Designing a minibinder against a DUF5667 domain

The starting design was a helical minibinder of 92 residues, modelled against a DUF5667 domain-containing protein from Candidatus Paceibacterota. All structures and binding outcomes here came from calculation, not from experiment.

Target: MVISFVSANSIISQSDSLPLAQRKMYLNKEILPDHVFYPIFMVFDRVRLTTASDSEKSRLQISYGWQRLDATKRLLDKGYQSLSFTTLTKALKYQNAGLLSAKQQLSVEEQKAVFNQAKQFQIEVEALVGSFTDQQQHEINGLFADQIHLTELLLN

Starting binder: MDEELRREARELLREVRAEPGPPTEDERLLAEMIRLSLLAEAAVRFEKRYFGEDDDPDIPLDEWAERLERQLRFNIRELRRAMRRKRRRRRQ

Computed backbone of the complex, before any changes:
Amino acid sequence: MVISFVSANSIISQSDSLPLAQRKMYLNKEILPDHVFYPIFMVFDRVRLTTASDSEKSRLQISYGWQRLDATKRLLDKGYQSLSFTTLTKALKYQNAGLLSAKQQLSVEEQKAVFNQAKQFQIEVEALVGSFTDQQQHEINGLFADQIHLTELLLN
Amino acid sequence: MDEELRREARELLREVRAEPGPPTEDERLLAEMIRLSLLAEAAVRFEKRYFGEDDDPDIPLDEWAERLERQLRFNIRELRRAMRRKRRRRRQ
Repeated sequence: MVISFVSANSIISQSDSLPLAQRKMYLNKEILPDHVFYPIFMVFDRVRLTTASDSEKSRLQISYGWQRLDATKRLLDKGYQSLSFTTLTKALKYQNAGLLSAKQQLSVEEQKAVFNQAKQFQIEVEALVGSFTDQQQHEINGLFADQIHLTELLLN
Repeated sequence: MDEELRREARELLREVRAEPGPPTEDERLLAEMIRLSLLAEAAVRFEKRYFGEDDDPDIPLDEWAERLERQLRFNIRELRRAMRRKRRRRRQ
């Protein structure tokens, strides 16, 4: 019974031909920051960070940054300009926290992967910045400059 | 959120659980939405208590609280309506 229900959900998830990143974000697809139930997930993320080891904390913060970046895109598509701005600044803050500790907490192999992901993150932020007001861009660019700097530190 | 609203929601959830017979699909969905509303509000209270106001929440919590309260009041009304429909069908 329970196994059959899980199997049906697994069959739906077998549109695995979809990118892994899209499937990872599927769990948050219906509950974004504009949703009244979103705080359940927001608080869960914070509690998980307080219980994580230092290396896992770095990985989680980088991952949470990506989740908020995806949420930003979806909120912009829905026309939530102000909430998208808040969500994007949170994406950058999470990424910066994770990048800040990555050199000390992650293996050299992981640091290489994180560097490549951080460069891709930059491309995606640049694609979104123009959707915001000049004042919002000023705040975003301050956080973005930090992200660029922290990414470059991983090279060294 | 108003303590009376929270109490009203909890009492309604207890009432629907105590009804004779299985819940209708509408009753199940609406009760779940009310339960999730209470959980979300409890999560925000937990965040304020343990992470404080200086913590940088993902969303503007004052505006969120207004939206949650409106949705919760609507779902309470709808659940009561669904329960009345179920009672009428049983009496025929």

The binder's second helix, from L36 to F51, lay along a largely hydrophobic stretch of the target formed by F37, P39, I40, V43 and V47. The following loop brought three aspartates, D55, D56 and D58, to the target's positively charged R46, R68, K90 and K93. The third helix rested against the target's loop at D34 and V36. Each mutant was compared with the baseline, the best design up to that point.

The first mutant combined L39R and L68Q, replacing leucines that touched the target's I40 and V36, respectively. Computed binding went down. Both new residues kept those partners, but polar side chains were probably poorer company for hydrocarbon surfaces.

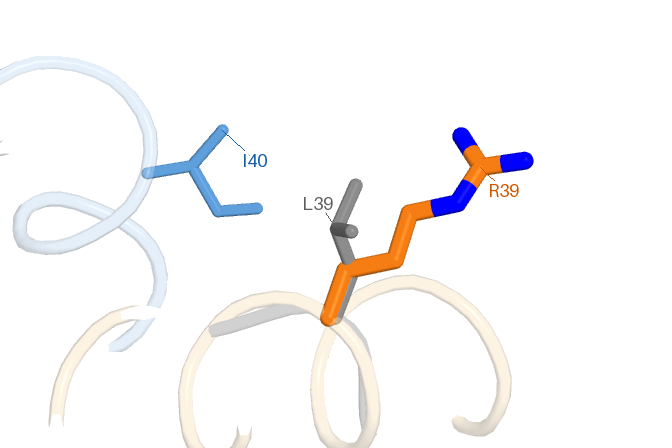
L39R beside the target's I40, with the old side chain gray, the new one orange and the target blue. These views use one predicted model apiece and draw its polar contacts as dashes; only those that persist from model to model count as bonds in the text.

Next came L39I, D58Y and R67Q. L39 lay against the target's I40, D58 hydrogen-bonded to its Y38 and formed salt bridges with its R68 and K90, and R67 bonded to the backbone of its D34. The calculation strongly disfavored this mutant. The binder shifted, and although I39 still met I40, Q67 lost the backbone bond and Y58 made only packing contacts. Losing the aspartate's polar network was a plausible cause.

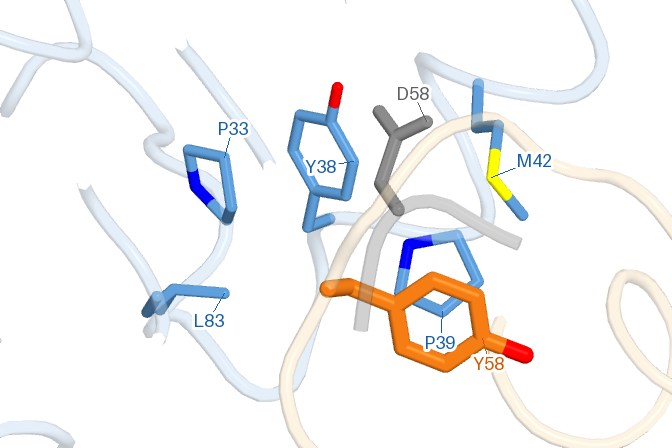
D58Y with the target's P33, Y38, P39 and M42.

P57L and Q71M altered residues resting on the target's M42 and V36. The pair was computed to be unfavorable. L57 stayed on M42 and M71 additionally reached the target's F37, while the binder's D56 lost its salt bridge to K93. Proline may have helped shape the loop, and added contacts did not guarantee a gain.

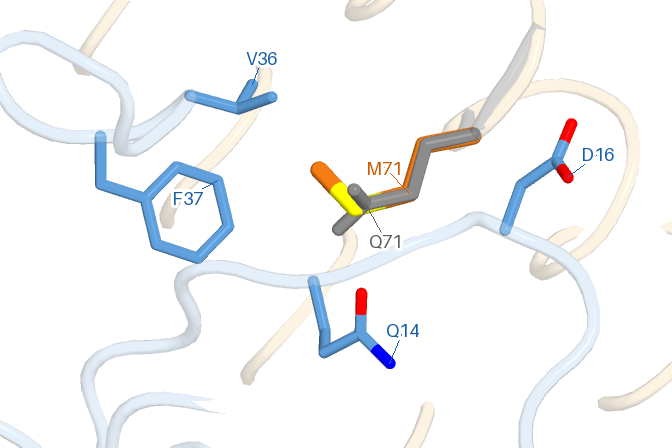
Q71M with the target's Q14, D16, V36 and F37.

In R28E, S37T and W64A, only the tryptophan had been substantially engaged, covering the target's V36 and P39 and bonding to the V36 backbone. Computed binding was essentially unchanged, and the baseline stayed. A64 had no steady contact, suggesting that the large ring had contributed less than its size implied.

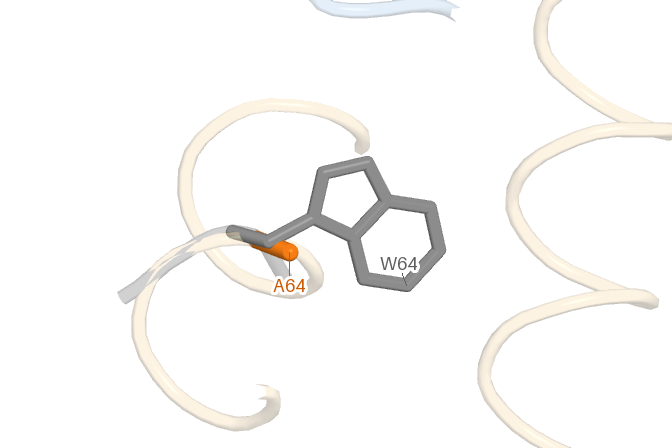
The site of W64A, with no target residue near enough to be drawn.

D56P was paired with F74V. D56 made backbone hydrogen bonds to the target's R46 and K90 and a salt bridge with its K93, whereas F74 had no steady contact. Computed binding went up, and both mutations entered the baseline. P56 retained only the bond to K90, but the binder's M33 and A40 gained contact with the target's F37, and A43 with its P39. Proline restricts the backbone and may have steadied the loop, though its effect was not separated from that of F74V.

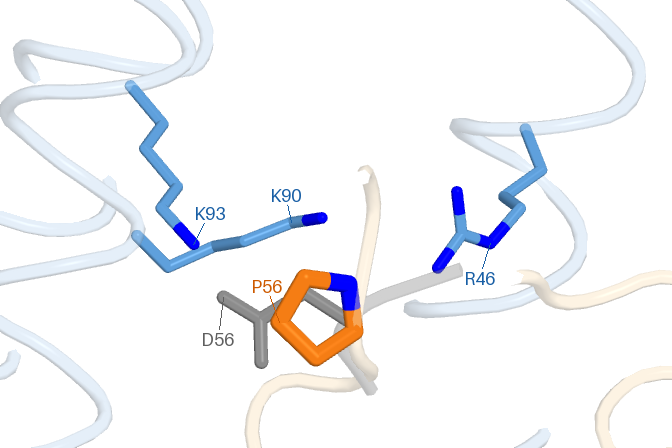
D56P with the target's R46, K90 and K93.

L30Q, D54E and P56Q followed. In the new baseline, L30 touched the target's R23, D54 grazed its K93, and P56 bonded to its K90. Computed binding fell sharply. Q56 kept the backbone bond, but the binder moved, Q30 lost contact, and the binder's E25 and L29 let go of the target's K24 and L20. A looser loop, the missing leucine, or both could have been responsible.

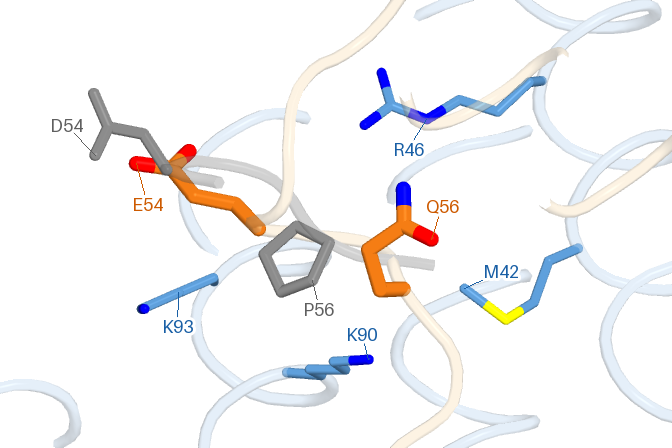
P56Q and D54E with the target's M42, R46, K90 and K93.

L36F and R67Q changed a leucine on the target's F37 and an arginine that touched its V36 and bonded to its D34 backbone. This mutant was disfavored by the calculation. F36 still met F37, but Q67 again lacked the backbone bond, and the binder's A40 and A43 lost contacts with F37 and P39. The shorter glutamine probably could not reach as arginine had, and the phenyl ring may have propped the helix away.

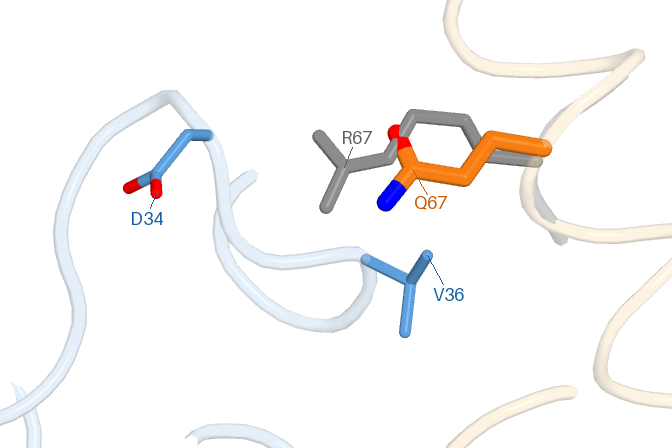
R67Q with the target's D34 and V36.

Another mutant carried E47W, Y50E and W64S. E47 lay against the target's M42 and formed a salt bridge with its R46, Y50 had no steady partner, and W64 touched its D34, H35, V36, P39 and L83. The combination was computed to be favorable, and all three mutations were carried forward. W47 spread over the target's M42, V43 and R46, E50 made no steady contact, and S64 only brushed P39. A broad ring covering hydrophobic side chains and the arginine's long stem seemed the likeliest benefit, although W47 was never tested alone.

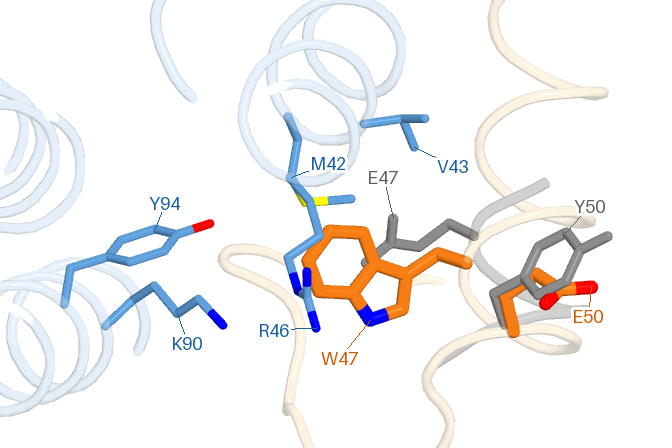
E47W and Y50E with the target's M42, V43, R46, K90 and Y94.

F51G, D58E and I59V came next. F51 leaned on the target's R46, D58 held its polar network, now including the backbone of the target's T86, and I59 nestled among its P33, Y38, P39, M42 and L83. The result was computed to be highly unfavorable. E58 preserved the polar bonds, but G51 lost contact and V59 scarcely reached P33 and L83. Lost packing probably mattered, though the longer acid might also have fitted poorly.

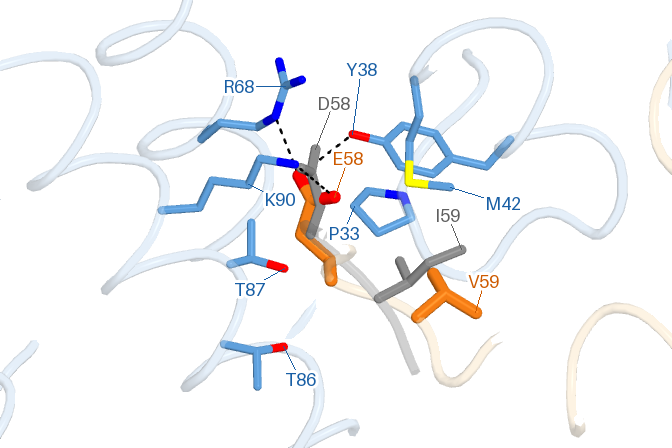
D58E and I59V with the target's P33, Y38, M42, R68, T86, T87 and K90.

E25M and D55R replaced two acids, the first paired with the target's K24 and the second with its R46 and K90. Computed binding dropped. M25 had no steady partner, R55 sat near the like-charged R46, and the binder shifted, taking I59 off the target's M42 and L83. Repulsion in place of attraction was a reasonable explanation.

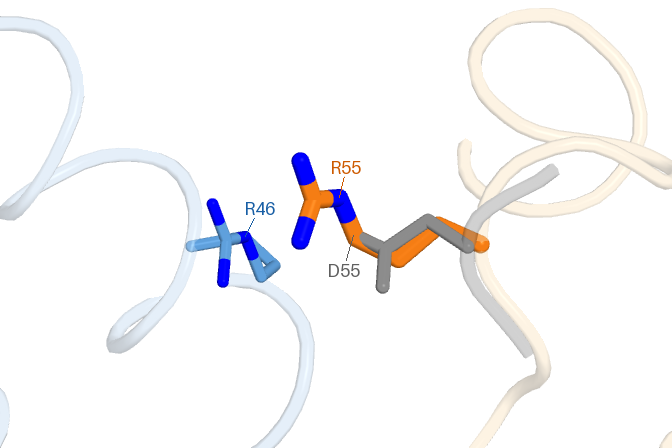
D55R beside the target's R46.

E25D and L29Y involved the same salt bridge to the target's K24 and a leucine on its L20 and K24. The calculation showed no clear preference, so neither was kept. In a shifted pose, D25 lost the salt bridge and Y29 met the target's Y26 instead. This edge seemed adaptable, which also pointed toward D55R as the costlier mutation in the preceding mutant.

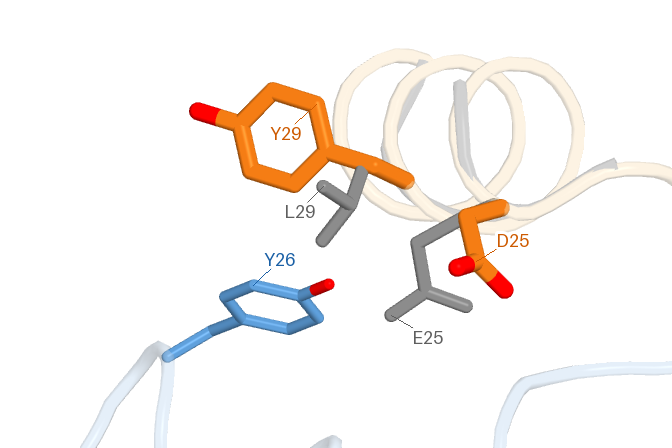
L29Y and E25D with the target's Y26.

E25W, A40K and D58L together replaced the partner of the target's K24, an alanine against its F37 and I40, and the aspartate bonded to its Y38, R68 and T86. The calculation disfavored them heavily. No reliable bound arrangement emerged, so new contacts could not be assigned. Lysine probably put too much bulk and charge into a snug hydrophobic site, and leucine could not supply the aspartate's side-chain bonds.

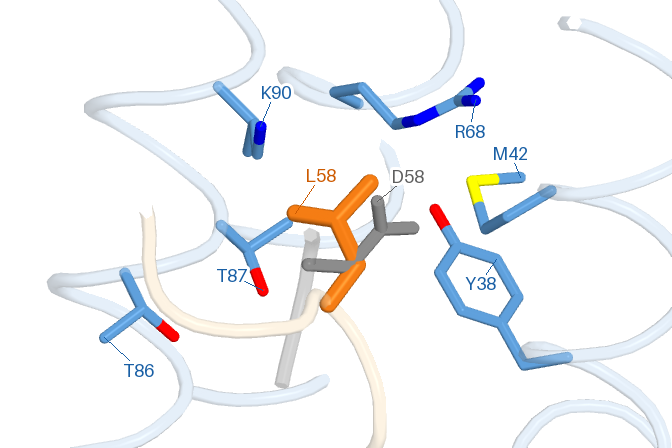
D58L with the target's Y38, M42, R68, T86, T87 and K90.

S64F and V74R changed a serine that skimmed the target's P39 and a valine with no steady contact. Computed binding stayed about level, and the baseline stood. The pose shifted and F64 covered the target's V36 and P39, while R74 found no partner. As with W64A, side-chain size at binder position 64 appeared to matter little.

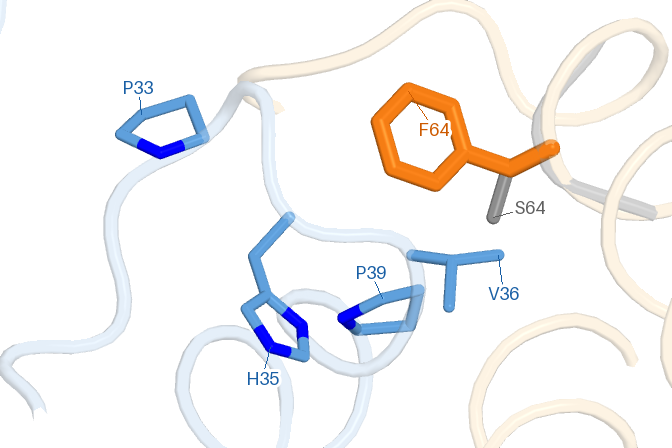
S64F with the target's P33, H35, V36 and P39.

With L36V, F46Y and R70I, the old leucine touched the target's F37, the phenylalanine its V43 and V47, and the arginine nothing steadily. The mutant was computed to be roughly neutral and was set aside. Despite a shift in pose, the new valine and tyrosine kept the same partners, and I70 stayed uninvolved. Retaining a hydrophobic branch and an aromatic ring apparently sufficed.

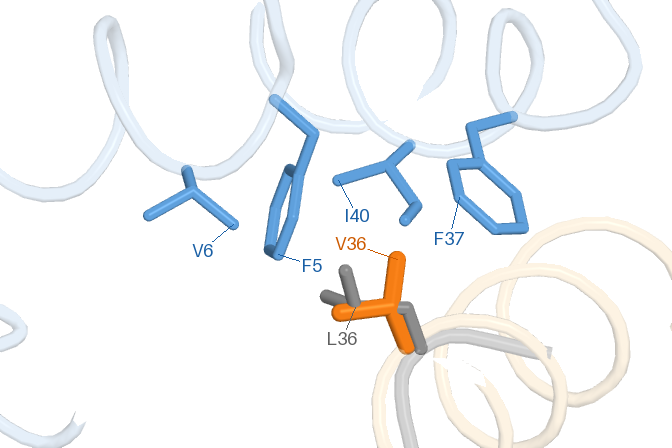
L36V with the target's F5, V6, F37 and I40.

A40L and L68E altered two neighbors of the target's F37, with A40 also touching its I40 and L68 its V36. Computed binding went down steeply. The model could not place the binder with confidence, as had happened with A40K, which suggested that position 40 had little spare room. A charge at position 68, facing hydrophobic residues, could also have contributed.

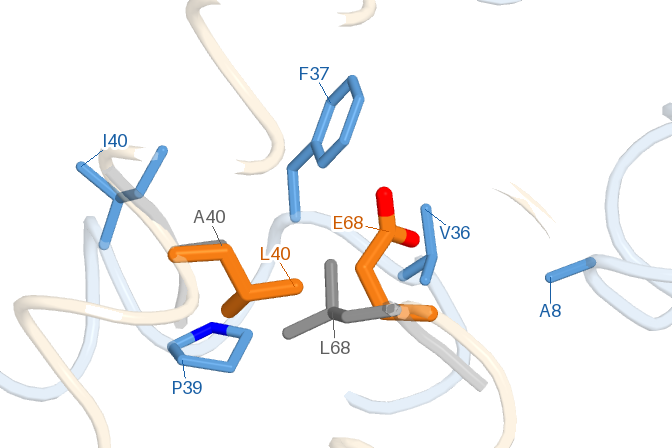
A40L and L68E with the target's A8, V36, F37, P39 and I40.

L36Q, D58M and E78K replaced the leucine on the target's F37, the aspartate linking its Y38, R68 and T86, and a glutamate without steady contact. This set was strongly disfavored by the calculation. Q36 remained on F37, and M58 touched a broad area but made no hydrogen bonds or salt bridges. The binder shifted, pulling I59 off the target's P33 and Y38. Packing at position 58 seemingly could not replace polar bonds, though the polar Q36 may have shared the cost.

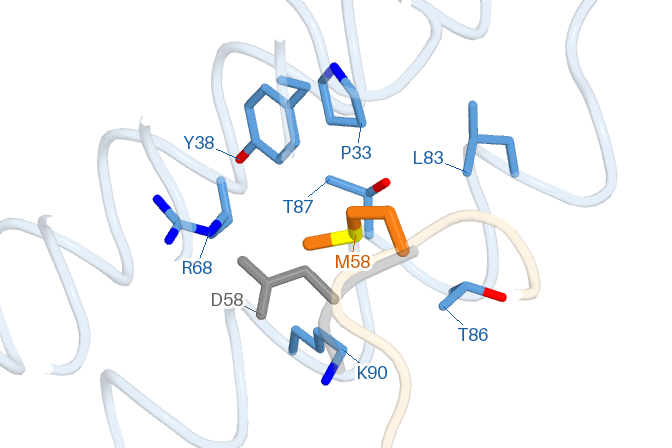
D58M with the target's P33, Y38, R68, L83, T86, T87 and K90.

Of the residues changed by I34L, Q71N and V74E, only Q71 had a steady contact, with the target's F37. Computed binding hardly moved, and the mutations were not retained. N71 touched the target's V36 instead, while L34 and E74 stayed uninvolved. The tolerance of position 74 hinted that D56P had mattered more than F74V in the earlier gain.

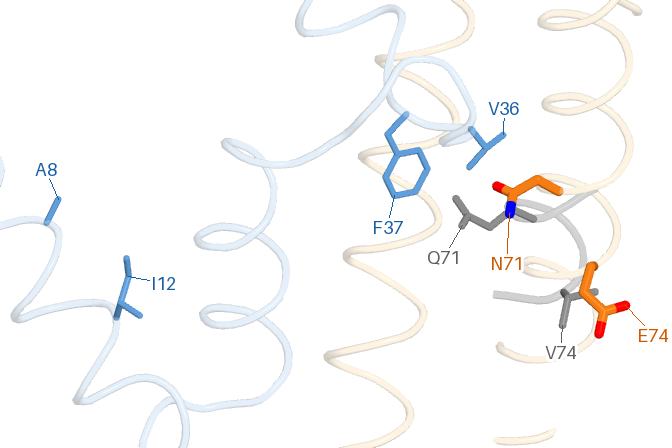
Q71N and V74E with the target's A8, I12, V36 and F37.

The best design therefore carried E47W, Y50E, D56P, W64S and F74V. Its computed binding was far better than that of the start, and its interface was predicted with confidence.

Final binder: MDEELRREARELLREVRAEPGPPTEDERLLAEMIRLSLLAEAAVRFWKREFGEDDPPDIPLDESAERLERQLRVNIRELRRAMRRKRRRRRQ

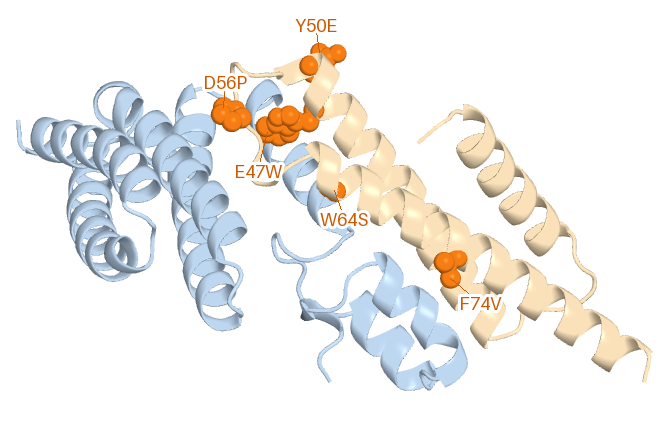
The final complex, with the target pale blue, the binder pale orange and side chains differing from the start as orange spheres.

Since mutations always came in groups, the preferences of single positions remained inferences. Along the target's F37, P39, I40, M42, V43 and V47, the predictions favored a close hydrophobic fit: leucine or valine at binder position 36, leucine at 39 and 68, a small alanine at 40, and aromatic rings at 46, 47 and 51, the last two reaching the target's R46. In the binder's loop, they favored D55 facing the target's R46 and K90, prolines at 56 and 57, and I59 filling its hydrophobic niche. They also favored D58 bonded to the target's Y38, R68 and T86, since all four mutants that replaced it fared far worse, and R67 reaching the target's D34 backbone.

Binder positions 64 and 74 looked permissive. The predictions argued against bulk at 40, polar or charged residues at 36, 39 and 68, positive charge at 55, smaller side chains at 51 and 59, and exchanging the aspartate at 58 for extra packing.